Designing a nanobody against a truncated hemoglobin

A helix-borne phenylalanine marks this site on the truncated hemoglobin from Cyclobacteriaceae. It forms a hydrophobic patch with leucine, methionine and valine, beside a stretch of polar and charged residues.

Target sequence: MNEFQTVYQAIGEEKIKELAKYFYEGVAQNEALRALYPSDLEAAEERLFLFLLQVFGGPTTYSEQRGHPRLRMRHLEWAIDDNMRNHWLSTMFTAMDKISVEQNIKELMMSYFVKVANHMINQ

Starting nanobody: QLQLVESGGGLVQAGGSMRLSCAASGSVQSLFSGWHRQAPGKQRELVAAILDAVTVVDDSVKGRFTISRDNTKNTVYLQMNSLKVEDTAVYYCARITKRSGNYSYWGQGTQVTVSS

Backbone model:
């Protein structure tokens, strides 16, 4: 059943939008993460939505507005140490649990988030 | 306060198996539990995580490592199979709770050494 080649093709824009929404709802309730984000969470949610679209094989709007794709670590302000990585992943996994996506696709996305989180650690 | 104690590490031959345990002492609900490892000269990396019933492992250990939890013993496990020399590291468990603030509770670490 190889109808889809990307996560975007498999789950569509609306599920990715839901994920970004649920993630930022989680950020708003996590005091540690909330402190890392600007007062306007709607703008941060839009940036995450566009980022996720692109990384999962959708439109490249994020790169077009923010420059080269390899600069995404400078635009991901969220996980700066081991502790914040744990909080970030916990919040993202909780959001993933709320969207209706096939389990094998969900596992691919979660594996990606672990990889991203390991790369986002800066001293 | 929550205290985490890792156990089960040691020396094992490549291809072998080992099970690590992370027992928690103290009365706290965990939101997120994970196993991390730090090889000499490298940054500590997340290897496996569990939230409620959902588990994930890093791609480098997929198919070889499994994380699980026994809530009656307040213990999180890492089953490591088909061990490779590059799995040699100090393994740490970590947890966050609703009351963690901006830090995690960490264990002291347990050494895993895989010999060829």
């Amino acid at each position: 059943m190889n109808e889809f080649q990307t996560v975007y093709q498999a789950i569509g824009e609306e599920k990715i939008k839901e994920l970004a929404k649920y993630f930022y709802e989680g950020v708003a309730q996590n005091e540690a993460l909330r402190a890392l984000y600007p007062s306007d969470l709607e703008a941060a949610e839009e940036r995450l939505f566009l980022f996720l679209l692109q990384v999962f094989g959708g439109p490249t709007t994020y790169s077009e507005q923010r420059g080269h794709p390899r600069l995404r670590m400078r635009h991901l302000e969220w996980a700066i140490d081991d502790n914040m990585r744990n909080h970030w992943l916990s919040t993202m996994f909780t959001a993933m649990d709320k969207i209706s996506v096939e389990q094998n696709i969900k596992e691919l996305m979660m594996s990606y988030f672990v990889k991203v989180a390991n790369h986002m650690i800066n001293q | 306060q929550l205290q985490l104690v890792e156990s089960g590490g040691g020396l094992v031959q490549a291809g072998g198996s080992m099970r690590l345990s992370c027992a928690a002492s103290g009365s706290v609900q965990s939101l997120f539990s994970g196993w991390h490892r730090q090889a000499p000269g490298k940054q500590r990396e997340l290897v496996a995580a569990i939230l409620d019933a959902v588990t994930v492992v890093d791609d480098s250990v997929k198919g070889r490592f499994t994380i699980s939890r026994d809530n009656t013993k307040n213990t999180v496990y890492l089953q490591m199979n088909s061990l490779k020399v590059e799995d040699t590291a100090v393994y740490y468990c970590a947890r966050i709770t609703k009351r963690s603030g901006n830090y995690s509770y960490w264990g002291q670490g347990t050494q895993v050494t895989v010999s060829s």

All structures and binding effects here are computed, not measured. Numbering runs sequentially along each chain, with no antibody scheme.

At the start, binder F32 in CDR1 and L51 and V56 in CDR2 surround that phenylalanine, target F93. CDR3 meets target N83, N86 and H87, while framework R44 forms a salt bridge with target D82. Each design modifies the parent sequence, meaning the best one so far.

Do F32->N, L51->I, I96->F and Y103->F improve predicted binding? No, they make it much worse. In the parent sequence, binder F32 and L51 lie against target S90 and F93, while I96 and Y103 meet target H87. The variant cannot be placed reliably, and no single replacement can be blamed.

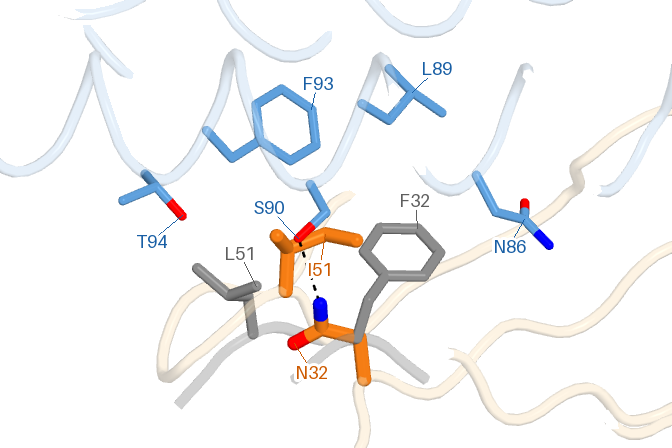
L51->I and F32->N are shown near target S90 and F93, with old side chains gray, new ones orange and target residues blue. Throughout, dashed lines are the polar contacts of just the one model drawn; only those that persist from model to model count as bonds in the text.

How is predicted binding affected by L31->F, D58->N, N102->W and Y103->A? Very negatively. Beforehand, binder L31 grazes target S90, D58 touches target V114, N102 touches target A32, and Y103 makes a backbone hydrogen bond with target H87. No dependable complex emerges to show which change matters.

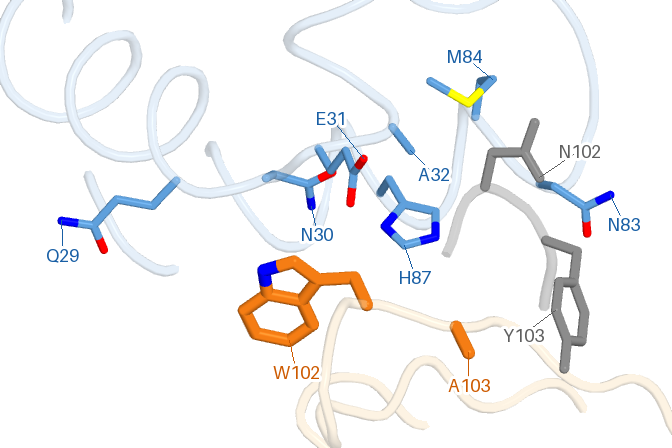
N102->W and Y103->A are overlaid on the parent pose near target A32 and H87.

Are L31->I, F32->V, Y103->R and S104->T a predicted gain, loss or wash? A large loss. Valine shortens the binder side chain spanning target N86 to F93, and threonine may disturb the hydrogen bonds from binder S104 to target N83 and N86. Both explanations are tentative, since the new pose is uncertain.

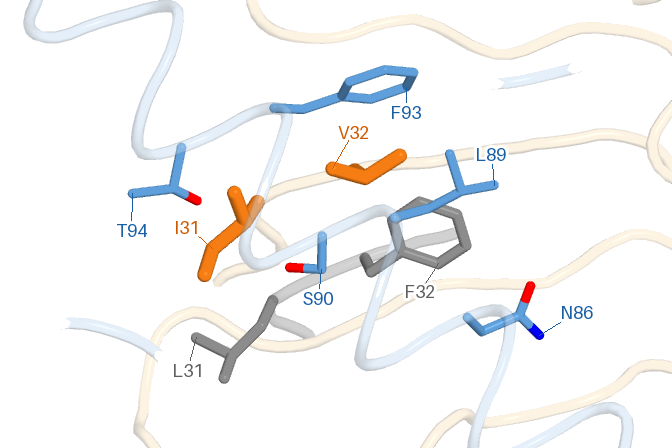
F32->V and L31->I appear beside target N86, L89, S90 and F93.

Does L51->V improve modelled binding? Yes, and it enters the parent sequence. The shorter CDR2 side chain still rests against target S90 and F93, perhaps fitting more comfortably. The contacts alone do not explain the gain: binder F32 loses target L89 and F93, and G101 loses its backbone hydrogen bond with target H87.

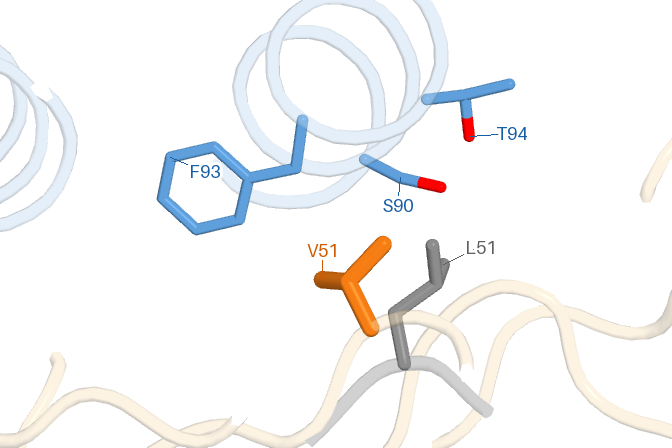
L51->V is shown with target S90, F93 and T94.

How does predicted binding respond to N102->Y? It falls sharply. The CDR3 asparagine only brushes target Q29, N30 and H87, whereas tyrosine settles against N30. That closer contact offers no clear reason for the loss.

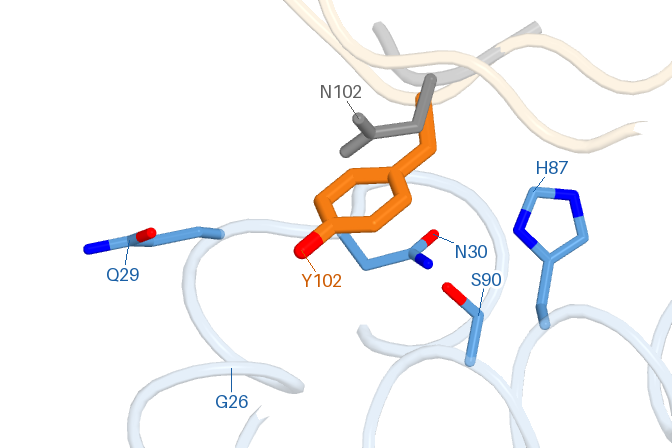
N102->Y appears near target Q29, N30 and H87.

A quick check on F32->Q: predicted gain, loss or wash? A large loss. The binder ring lies against target N86 and S90, and with glutamine no convincing pose is found. This lone replacement suggests that a broad aromatic face suits this part of the helix better than a flexible amide.

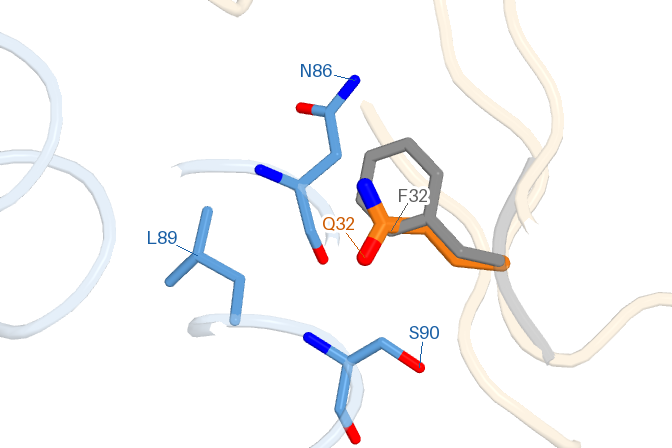
F32->Q is overlaid on the parent pose beside target N86, L89 and S90.

Do Q29->P, F32->W, V56->A and N102->T improve computed binding? No, they are roughly neutral and are not kept. Tryptophan extends the ring's reach to target L89 and F93, while alanine keeps target F93 and M110 but gives up V114. Threonine meets target E31 and A32, and binder position 29 has no stable contact either way. Gains and losses may cancel.

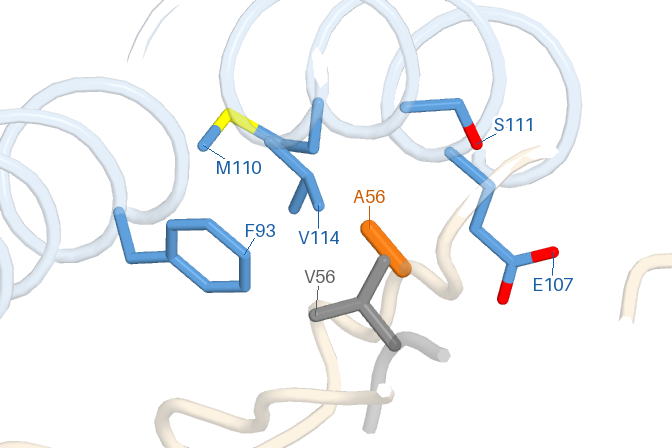
V56->A is shown among target F93, M110 and V114.

How is modelled binding affected by I96->L? Negatively. Both CDR3 side chains touch target N86 and H87, and binder G101 and S104 even regain hydrogen bonds, so the contacts do not account for the decline. Isoleucine's branching near the backbone may support the loop better.

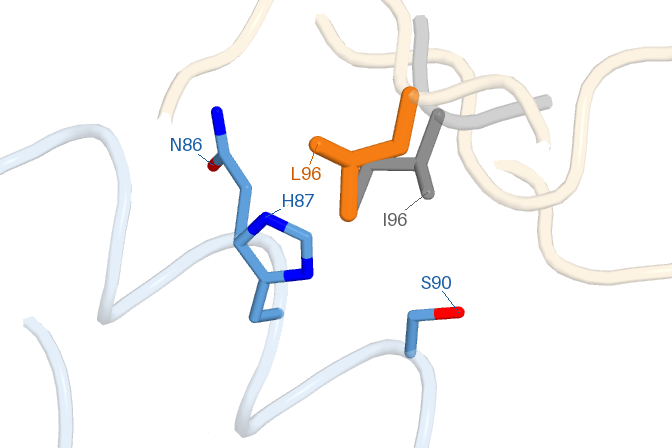
I96->L appears beside target N86, H87 and S90.

Gain, loss or wash for D52->S, V56->I, I96->M and S104->G? A large predicted loss, with no trustworthy pose. Serine removes a negative charge near target D97, which ought to ease repulsion. However, glycine removes the hydroxyl available to target H87, and the other replacements reshape side chains facing target F93 and N86. Their effects cannot be separated.

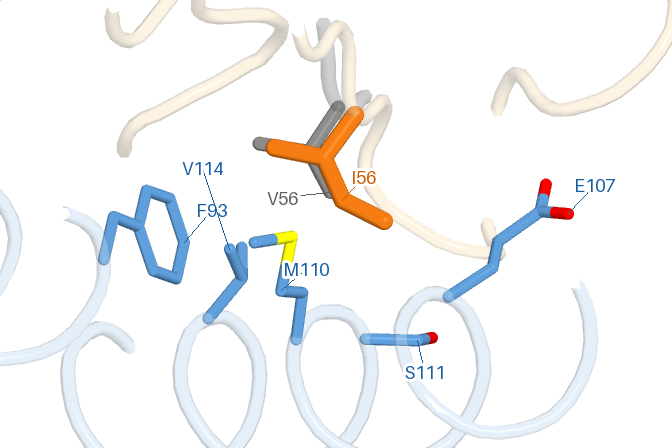
V56->I is shown with target F93, M110 and V114.

Does T55->I improve predicted binding? No, it changes little and is left behind. The CDR2 threonine skims target M110, and isoleucine finds no lasting partner. Elsewhere, binder L31 gains target S90 and V54 gains target D97, while L46 loses target V114. Position 55 itself seems peripheral.

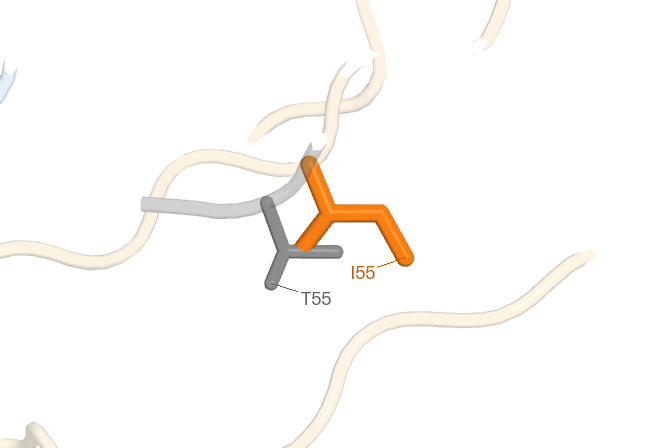
T55->I is shown with no target residue close enough to draw.

How is predicted binding affected by L31->V, V54->L, V56->A and N102->Y? Positively, and all four join V51 in the parent sequence. Binder position 31 goes from grazing target S90 to a backbone hydrogen bond with it. The longer L54 keeps target M110 and adds D97, A56 keeps target F93 and M110 without V114, and Y102 meets target N30. Binder F32 also recovers target L89.

No replacement earns the credit alone. Since N102->Y is strongly unfavorable by itself, either its effect depends on its companions or they outweigh its cost.

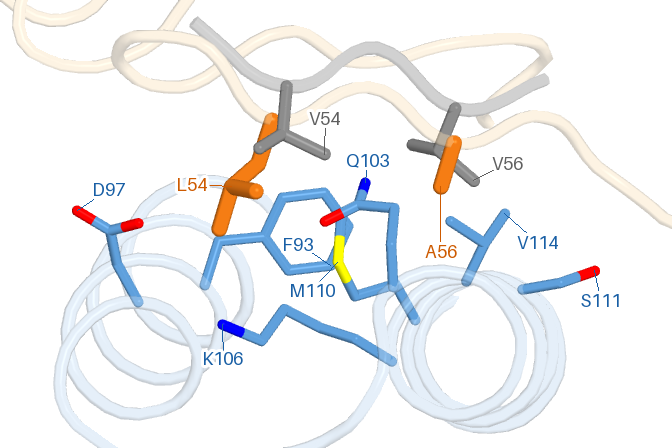
V56->A and V54->L appear near target F93, D97, M110 and V114.

Are V51->S, L54->V, I96->L and Y102->N a computed gain, loss or wash? A loss. Serine keeps the contact with target F93 but offers the ring a more polar partner. Binder position 54 trades target D97 for F93, position 102 shifts from target N30 to A32, and S104 loses its hydrogen bond to target H87. I96->L keeps its contacts but, being unfavorable alone, may contribute.

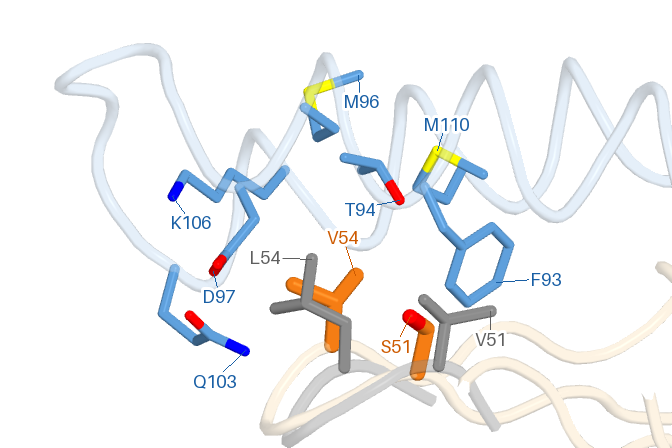
L54->V and V51->S are shown beside target F93, D97 and M110.

Do V31->I, L54->Y, I96->T and S104->A improve modelled binding? No, they weaken it greatly. Tyrosine adds hydrogen bonds to target D97 and K106 and reaches Q103. Meanwhile, binder positions 31 and 104 lose their hydrogen bonds with target S90 and H87, respectively, and position 96 loses target N86. Those losses may outweigh the richer CDR2 contacts, though tyrosine could carry its own cost.

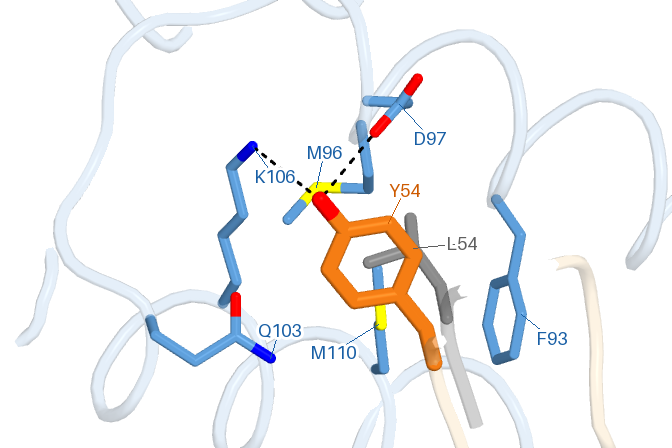
L54->Y appears among target D97, Q103, K106 and M110.

What does A49->W do to predicted binding? It makes it far worse. The CDR2 alanine lightly touches target L89 and F93, whereas tryptophan hydrogen-bonds to target S111 with the nanobody docked differently. The original arrangement probably lacks room for so large a ring.

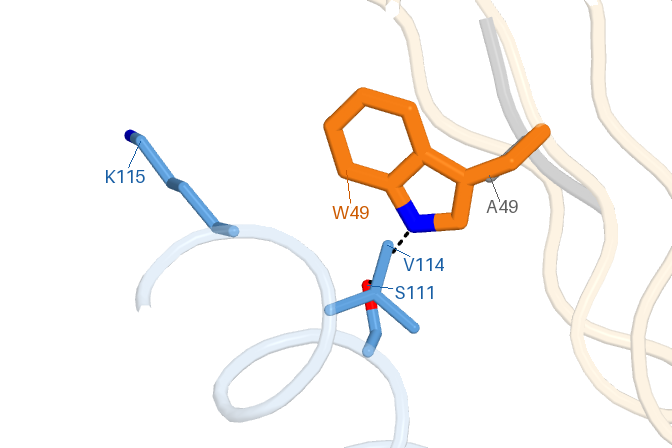
A49->W is shown near target S111, V114 and K115, with the old binder overlaid on the new pose.

A quick check on G101->Q: gain, loss or wash? A predicted wash, so glycine stays. This CDR3 position has no consistent target contact, and glutamine merely brushes target E31, apparently too lightly to matter.

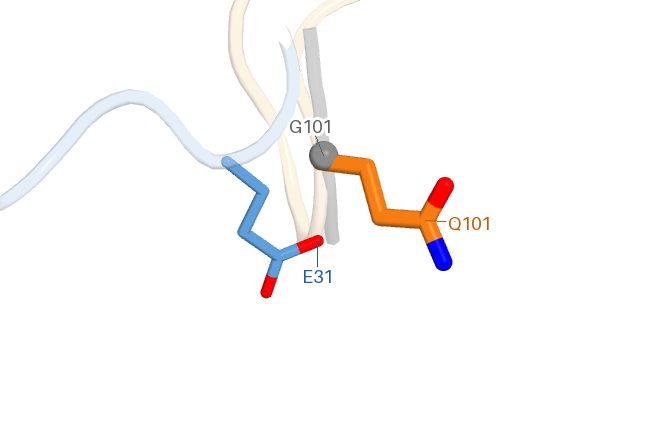
G101->Q appears beside target E31.

Do F32->N, V51->I, V57->Q and D58->T improve computed binding? No, it is much worse, and the pose is unresolved. In the parent sequence, F32 covers target N86, L89 and S90, V51 meets target F93, V57 skims target S111 and V114, and D58 hydrogen-bonds to target N118. Losing the aromatic ring is a plausible cause, given F32->Q, but is not isolated here.

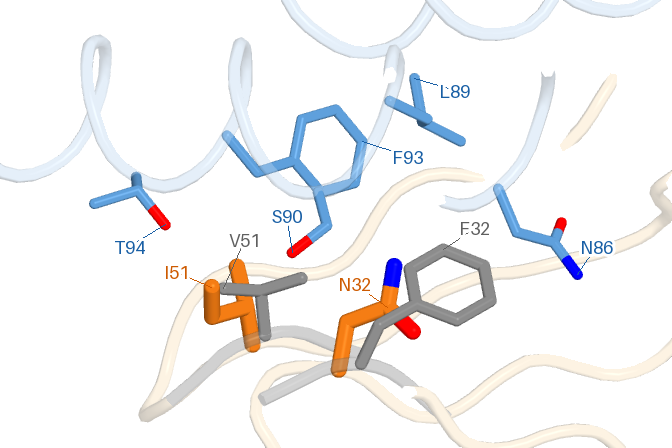
F32->N and V51->I are shown near target N86, L89, S90 and F93.

The best design overall carries L31->V, L51->V, V54->L, V56->A and N102->Y. It is predicted to bind far better than the start, with moderate confidence in its modelled interface.

Final sequence: QLQLVESGGGLVQAGGSMRLSCAASGSVQSVFSGWHRQAPGKQRELVAAIVDALTAVDDSVKGRFTISRDNTKNTVYLQMNSLKVEDTAVYYCARITKRSGYYSYWGQGTQVTVSS

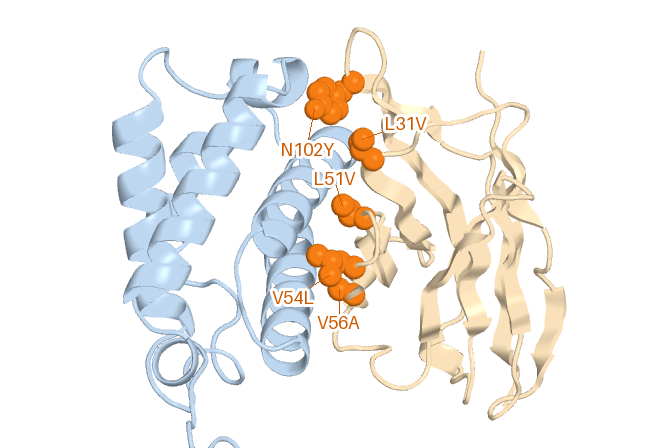
The final complex shows the target in pale blue and the binder in pale orange, with side chains changed from the start as orange spheres.

Against this target, the predictions favor an aromatic side chain at binder position 32, over target N86, L89 and S90. Phenylalanine serves, and tryptophan is tolerated in combination. Around target F93 and M110, they favor compact hydrophobic residues, binder A49, V51 and A56, with L54 reaching toward target D97. Of the retained replacements, only L51->V shows a benefit alone; V31, L54, A56 and Y102 are supported as a set.

Along the polar stretch, the predictions favor keeping binder I96 against target N86 and H87, and the small hydroxyl of S104 by target H87. Framework H36, R44, L46 and W106 supply hydrogen bonds, a salt bridge and packing, though their replacement is untested. The changes to avoid appear to be a nonaromatic residue at binder position 32, great bulk at 49, leucine at 96, and tyrosine at 102 without its companions. Added contacts alone do not ensure better predicted binding.